Interviewer: The target is kinesin light chain from Pleosporales, possibly a single domain of it.

Target sequence: MRALIWKCAITLFSDGRWKEAEDLFEQELQTRKRVLGDEHPHTLSSIGNLASTYGNQGRWKEAEELEVQVMEARKRVLGNEHPHTLTSIDNLA

Starting minibinder: DLFFEFAKSLKEGTPEEQKIIKPLMIAIVEARKYREKIKKNGHSEEDEKKIKKIYDILKKLIVKLIEAEAKN

This is the structural model for those sequences.
């Protein structure tokens, strides 16, 4: 299900309409925060999607800030050596 | 690929999720149609209005899908 939403956005917006992708992923994030909570793994993945749109817009500082938030939350929730936590660390390197 | 993800989601989804995934597929196909038209022919006010309505529908369907997924 989460891969489906990401794939839909990439299909529609990867040719340069990243501002519309940002709007879509913001809606996804707010919905997951409301329904699942701020630190649910799916909510954290939604923040990663939003960070990717910032990166594609050249907004590297904002993308980095979001990836740091995801990494720190994953450390708290999943542990330092969890594969998703390691993925977050690699994204920042 | 996108169609693989749609097929997987339909197969694995609850009946409530399936009811949302089908119109989501249709909305994606329609949005791609207008995106390609705009890329080929340039912007028109009519095409931009239509794609905006489809994007609004997409956002609503995504909200419903997330809510349906959370019930399980």
């Amino acid at each position: 299900m989460r891969a489906l939403i990401w794939k839909c956005a990439i299909t529609l917006f990867s040719d340069g309409r990243w501002k519309e992708a940002e709007d879509l992923f913001e809606q996804e994030l707010q919905t997951r925060k409301r329904v699942l909570g701020d630190e649910h793994p799916h909510t954290l993945s939604s923040i990663g999607n939003l960070a990717s749109t910032y990166g594609n817009q050249g907004r590297w500082k904002e993308a980095e800030e979001l990836e740091v938030q995801v990494m720190e939350a994953r450390k708290r929730v999943l542990g330092n050596e969890h594969p998703h936590t390691l993925t977050s660390i690699d994204n920042l390197a | 690929d996108l169609f693989f993800e749609f097929a997987k989601s339909l197969k694995e989804g609850t009946p409530e999720e399936q009811k949302i995934i089908k119109p989501l597929m249709i909305a994606i196909v329609e949005a791609r149609k207008y995106r390609e038209k705009i890329k080929k022919n340039g912007h028109s006010e009519e095409d931009e209005k239509k794609i905006k309505k489809i994007y609004d529908i997409l956002k609503k369907l995504i909200v419903k899908l997330i809510e349906a997924e959370a019930k399980n």

All structures and outcomes here are computed predictions, untested by experiment.

Do the binder mutations R35P and Y55E weaken or strengthen its association with the target?

Designer: They weaken it, in the prediction. Binder R35 hydrogen-bonds to the backbone of target L12 and forms a salt bridge with D15; proline only rests against D15 and may strain the second helix. At binder position 55, glutamate gives up tyrosine's packing on target F13 and puts a negative charge beside E20. Either could be responsible.

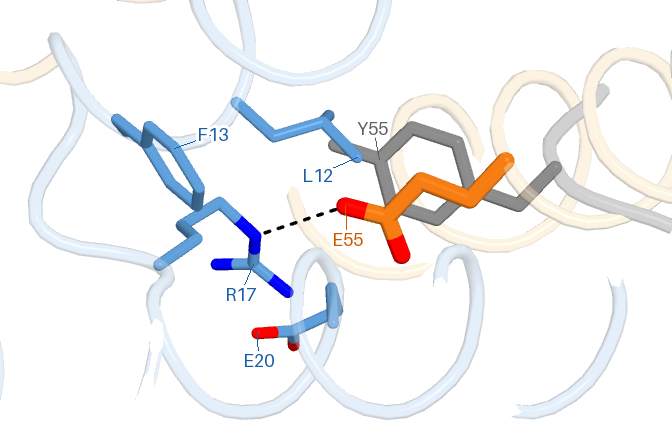
Binder Y55E near target L12, F13, R17 and E20, with the old side chain gray, the new one orange and target residues blue. These views use one predicted model apiece and draw its polar contacts as dashes; the description keeps to bonds found in a majority of the models.

Interviewer: Rate D1S with I28V: helps, hurts, or neutral?

Designer: Helps, by prediction, so this candidate becomes the parent sequence. Serine at the binder's tip grazes target K7 just as aspartate does. Valine, in the second helix, keeps isoleucine's hydrophobic contact with target C8 and L12. The contacts don't explain the gain.

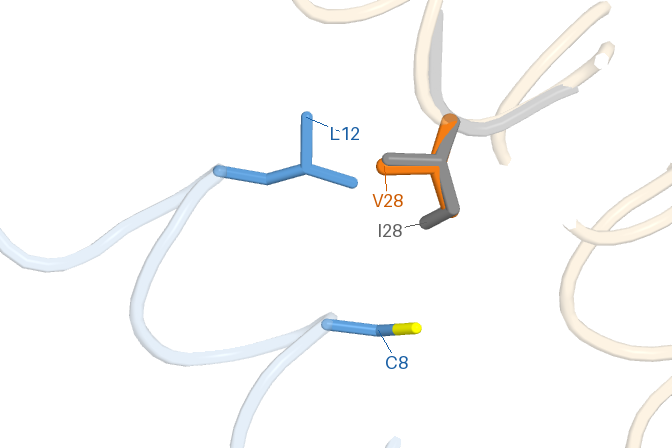
Binder I28V beside target C8 and L12.

Interviewer: Tell me whether V63A with L65P affects binding.

Designer: It seems to: predicted binding weakens sharply, and the model cannot place the binder reliably. In the parent sequence, V63 lies against target Q27 and L65 against target M1. Alanine offers less surface, and proline probably disrupts the binder's third helix.

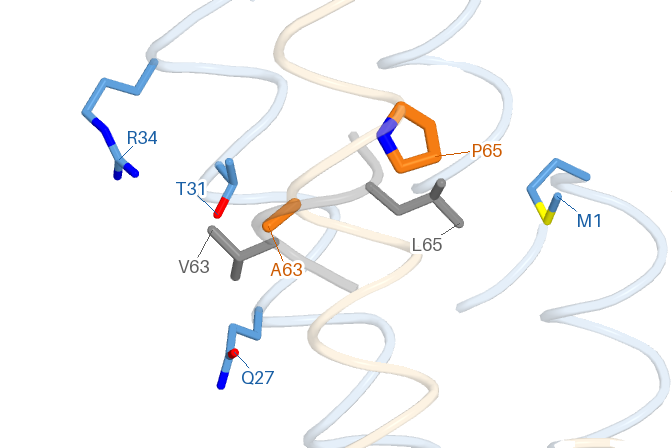
Binder V63A and L65P with target M1, Q27, T31 and R34.

Interviewer: Do K39R and E69R weaken or strengthen the association?

Designer: They are predicted to weaken it greatly, leaving no trustworthy arrangement. Binder K39 pairs with target D15, which arginine could in principle also do. Binder E69 touches target M1 and pairs with R32, so reversing its charge is the likelier problem, though that is an inference.

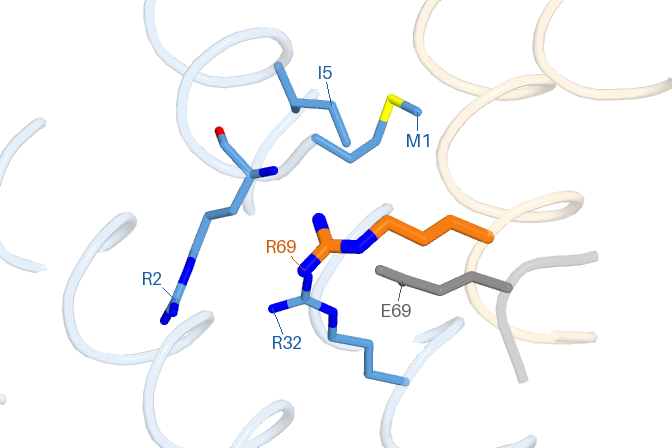
Binder E69R with target M1, R2, I5 and R32.

Interviewer: How would you rate R35Q with I62Y?

Designer: It hurts predicted binding. Glutamine keeps the hydrogen bond to target L12 but loses the D15 salt bridge. Tyrosine, in the binder's third helix, retains isoleucine's packing on target I5 and L24 and adds a hydrogen bond to the I5 backbone. The ring may fit poorly, but the contacts show no clear cause.

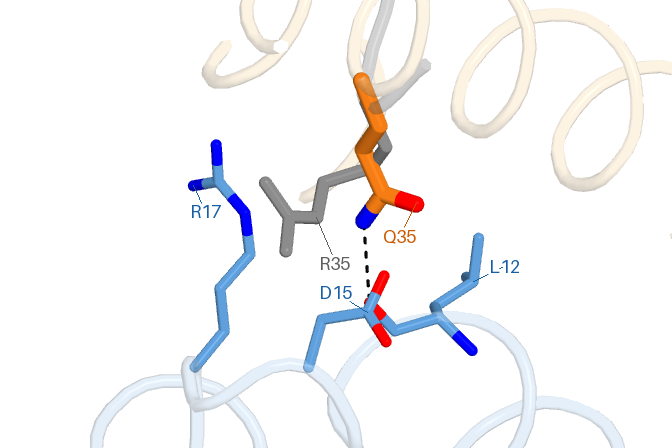
Binder R35Q near target L12, D15 and R17.

Interviewer: Does E48Y with I62W affect binding?

Designer: It appears to: modelled binding is much weaker. Binder E48 forms a salt bridge with target R17, whereas tyrosine finds no lasting partner. Tryptophan at 62 keeps target I5 and L24 and reaches C8, but binder A31 loses target L12 and binder I66 loses target I5. Its bulk may push the surfaces apart.

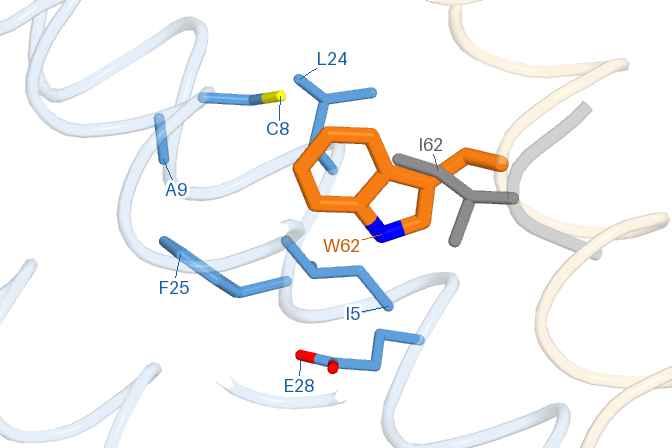
Binder I62W among target I5, C8, A9, L24, F25 and E28.

Interviewer: Is the association weaker or stronger with V63A and E69Y?

Designer: Far weaker in the prediction, with no dependable binding position. Alanine trims the side chain lying on target Q27, and tyrosine removes the charge paired with target R32. Each position has now figured in two severe setbacks, but neither has been changed alone.

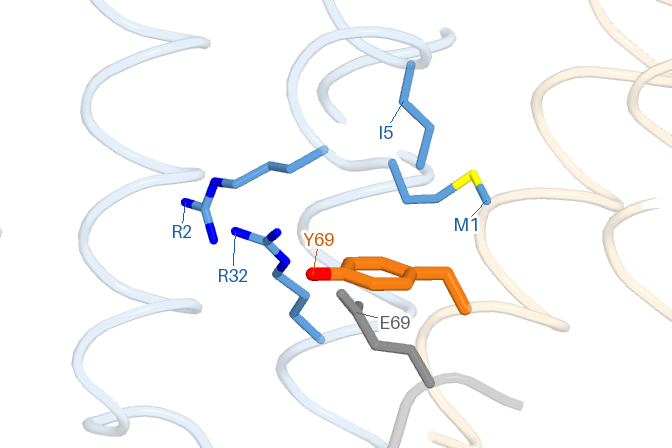
Binder E69Y with target M1, R2, I5 and R32.

Interviewer: Rate L24M with Y55V in the binder.

Designer: The pair is predicted to help, and both mutations join the parent sequence. Methionine brushes target L4, as leucine does, and also C8. Valine keeps tyrosine's contact with target F13 while letting go of E20. Nearby, binder R32 gains target L12 and binder I62 gains E28, though some contacts with target L4 and I5 lapse. A smaller hydrophobic residue at 55 may let the helices settle better.

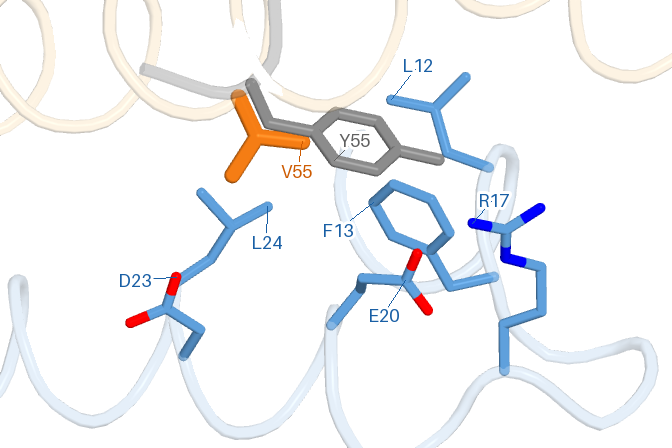
Binder Y55V with target L12, F13, R17, E20, D23 and L24.

Interviewer: Tell me whether F6W with I62L changes binding.

Designer: It seems to: predicted binding weakens. F6, in the binder's first helix, sits against target L4 and C8, while the larger tryptophan only skims L4. Leucine keeps isoleucine's partners, target I5, L24 and E28, and adds Q27, but binder K59 loses its salt bridge with target D23. Shape may matter at both positions.

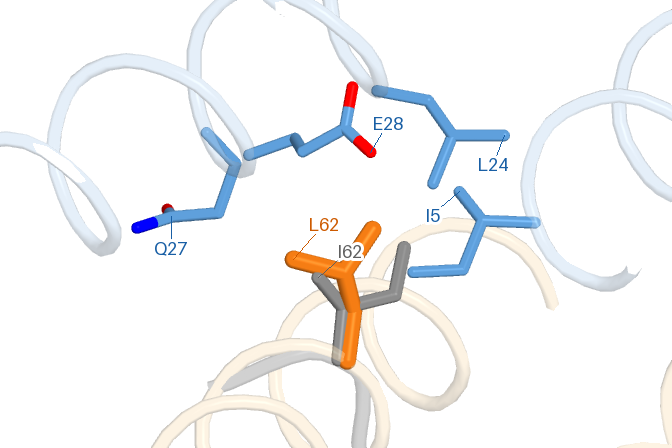
Binder I62L with target I5, L24, Q27 and E28.

Interviewer: Do M24E and E67P weaken or strengthen the association?

Designer: They weaken it severely in the model, which finds no convincing complex. Glutamate brings charge to where binder M24 lightly meets the nonpolar target L4 and C8. Proline removes binder E67's salt bridge with target R34 and may break the helix.

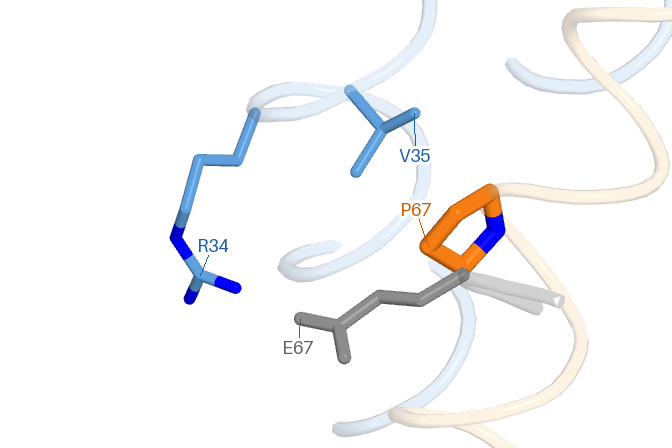
Binder E67P near target R34 and V35.

Interviewer: R35L with D47A: helps, hurts, or neutral?

Designer: Helps, as computed, and this becomes the parent sequence. Leucine gives up arginine's hydrogen bond to target L12 and salt bridge with D15, and instead nestles against L12, F13 and R17. It also removes a positive charge beside target R17. Binder position 47 has no persistent target contact either way, so hydrophobic packing at 35 is the likelier explanation, although it isn't isolated.

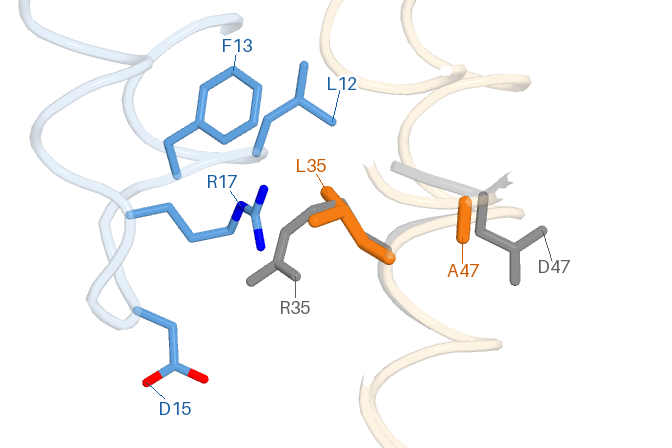
Binder R35L and D47A with target L12, F13, D15 and R17.

Interviewer: Does L35K with K59H affect binding?

Designer: Apparently so: expected binding weakens. Lysine restores the hydrogen bond to target L12 and the D15 salt bridge, but loses leucine's packing on F13 and R17. Histidine at binder position 59 keeps lysine's contact with target Q27, hydrogen-bonds to it and also touches D23 and L24. The added polar bonds may not repay the lost packing.

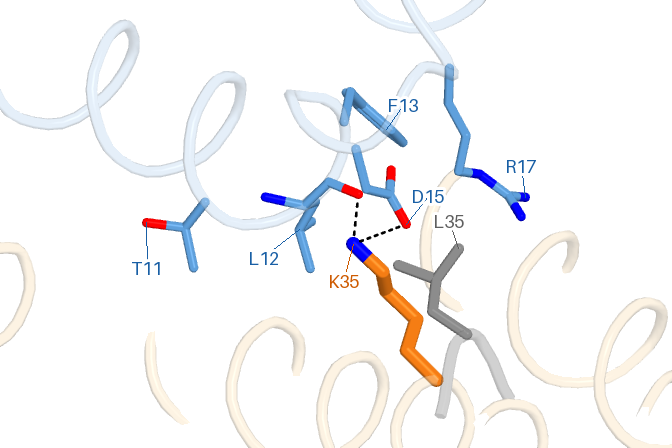
Binder L35K with target T11, L12, F13, D15 and R17.

Interviewer: Do F4Q and P23A weaken or strengthen the association?

Designer: They do neither appreciably, by prediction, so the parent sequence stays. These positions in the binder's first and second helices have no stable target contact before or after, which probably explains the tolerance.

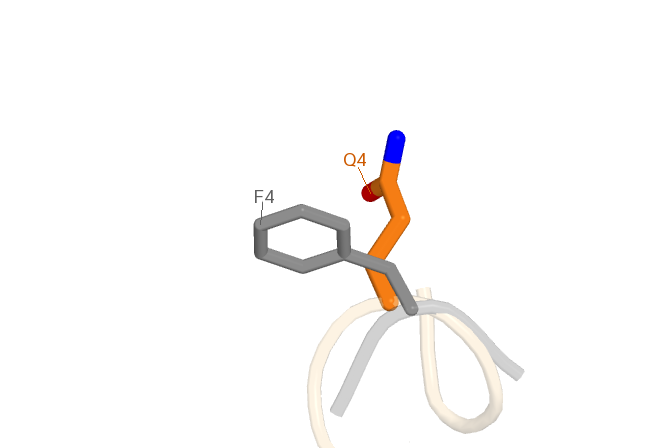
Binder F4Q, with no target residue close enough to draw.

Interviewer: Rate S9A with I38L.

Designer: About neutral in the model, and not carried forward. Alanine touches target M1 as serine does, suggesting the hydroxyl is dispensable. Leucine, like isoleucine, just grazes target R17. Binder E5 and V63 shed some contacts at no evident cost.

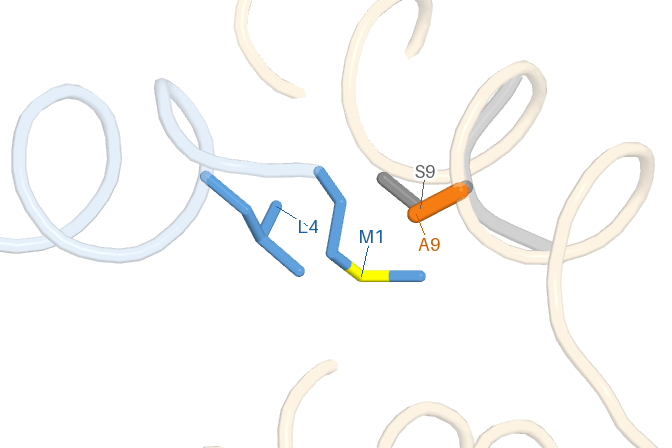
Binder S9A beside target M1 and L4.

Interviewer: Tell me whether K37Q with K64L affects binding.

Designer: It doesn't appear to in the prediction, and the parent sequence stands. Neither binder lysine engages the target consistently, nor do their replacements, so these charges seem to contribute little.

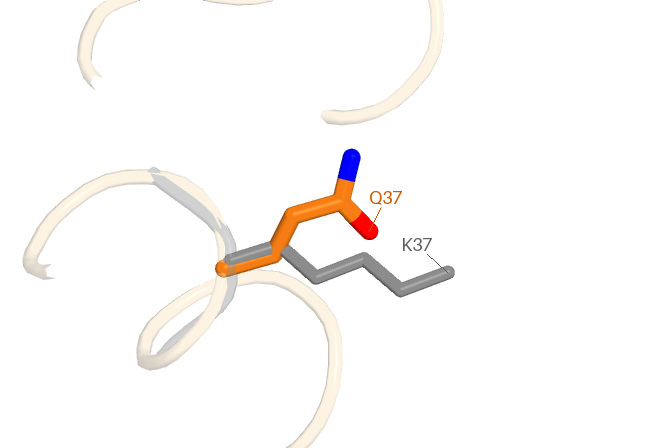
Binder K37Q, with no target residue near enough to draw.

Interviewer: Do F6Y and E48K weaken or strengthen the association?

Designer: They are predicted to weaken it greatly. Tyrosine, like tryptophan earlier, loses target C8 and only skims L4. Lysine at binder position 48 forfeits the salt bridge with target R17 and gains no steady partner. Removing glutamate's possible repulsion with target E20 apparently doesn't compensate.

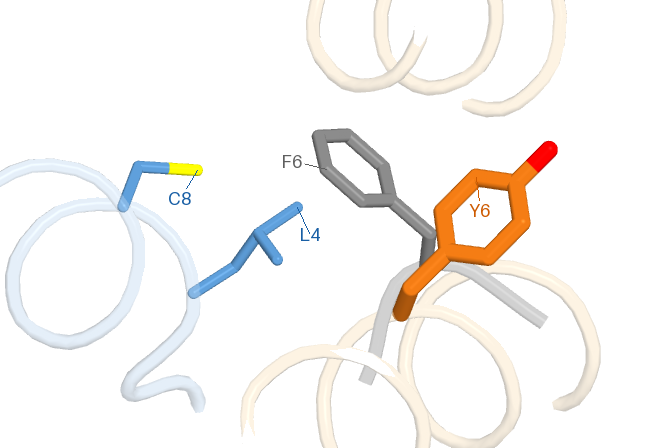
Binder F6Y beside target L4 and C8.

Interviewer: Which design comes out best overall?

Designer: The one carrying D1S, L24M, I28V, R35L, D47A and Y55V. Its predicted binding is far better than the starting design's, with a confidently modelled interface.

Final sequence: SLFFEFAKSLKEGTPEEQKIIKPMMIAVVEARKYLEKIKKNGHSEEAEKKIKKIVDILKKLIVKLIEAEAKN

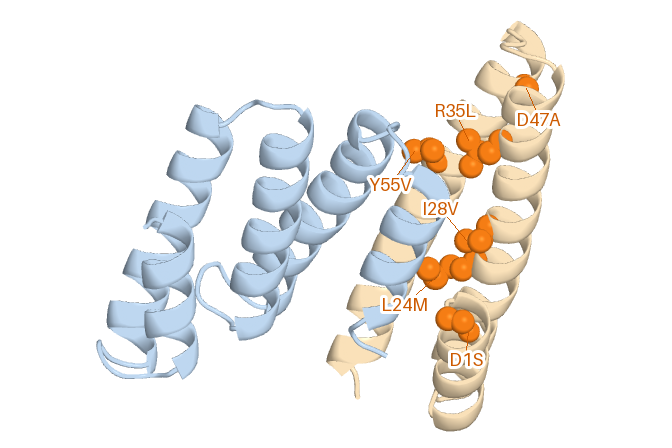
The final complex, with the target pale blue, the binder pale orange and side chains that differ from the start as orange spheres.

Interviewer: What does this target want from a binder?

Designer: The predictions favor a closely fitted hydrophobic core. Binder F6 and M24 meet target L4, while modest aliphatic side chains, V28, L35 and V55, cover target C8, L12 and F13. Binder I62 and I66 lie on target I5 and E28, with V63 against Q27 and T31.

Around that core, they favor keeping complementary charges: binder E48 with target R17, K39 with D15, and E67 with R34. Binder E69 also looks worth keeping, although in the final model it touches target M1 without the R32 salt bridge.

They disfavor prolines introduced into the contacting helices, larger or more polar rings at binder position 6, aromatics at 62, acids at 24 or 55, and positive charges at 48 or 69. Binder positions 4, 23, 37 and 64 look tolerant. Since the mutations come in pairs, each single-position preference remains an inference.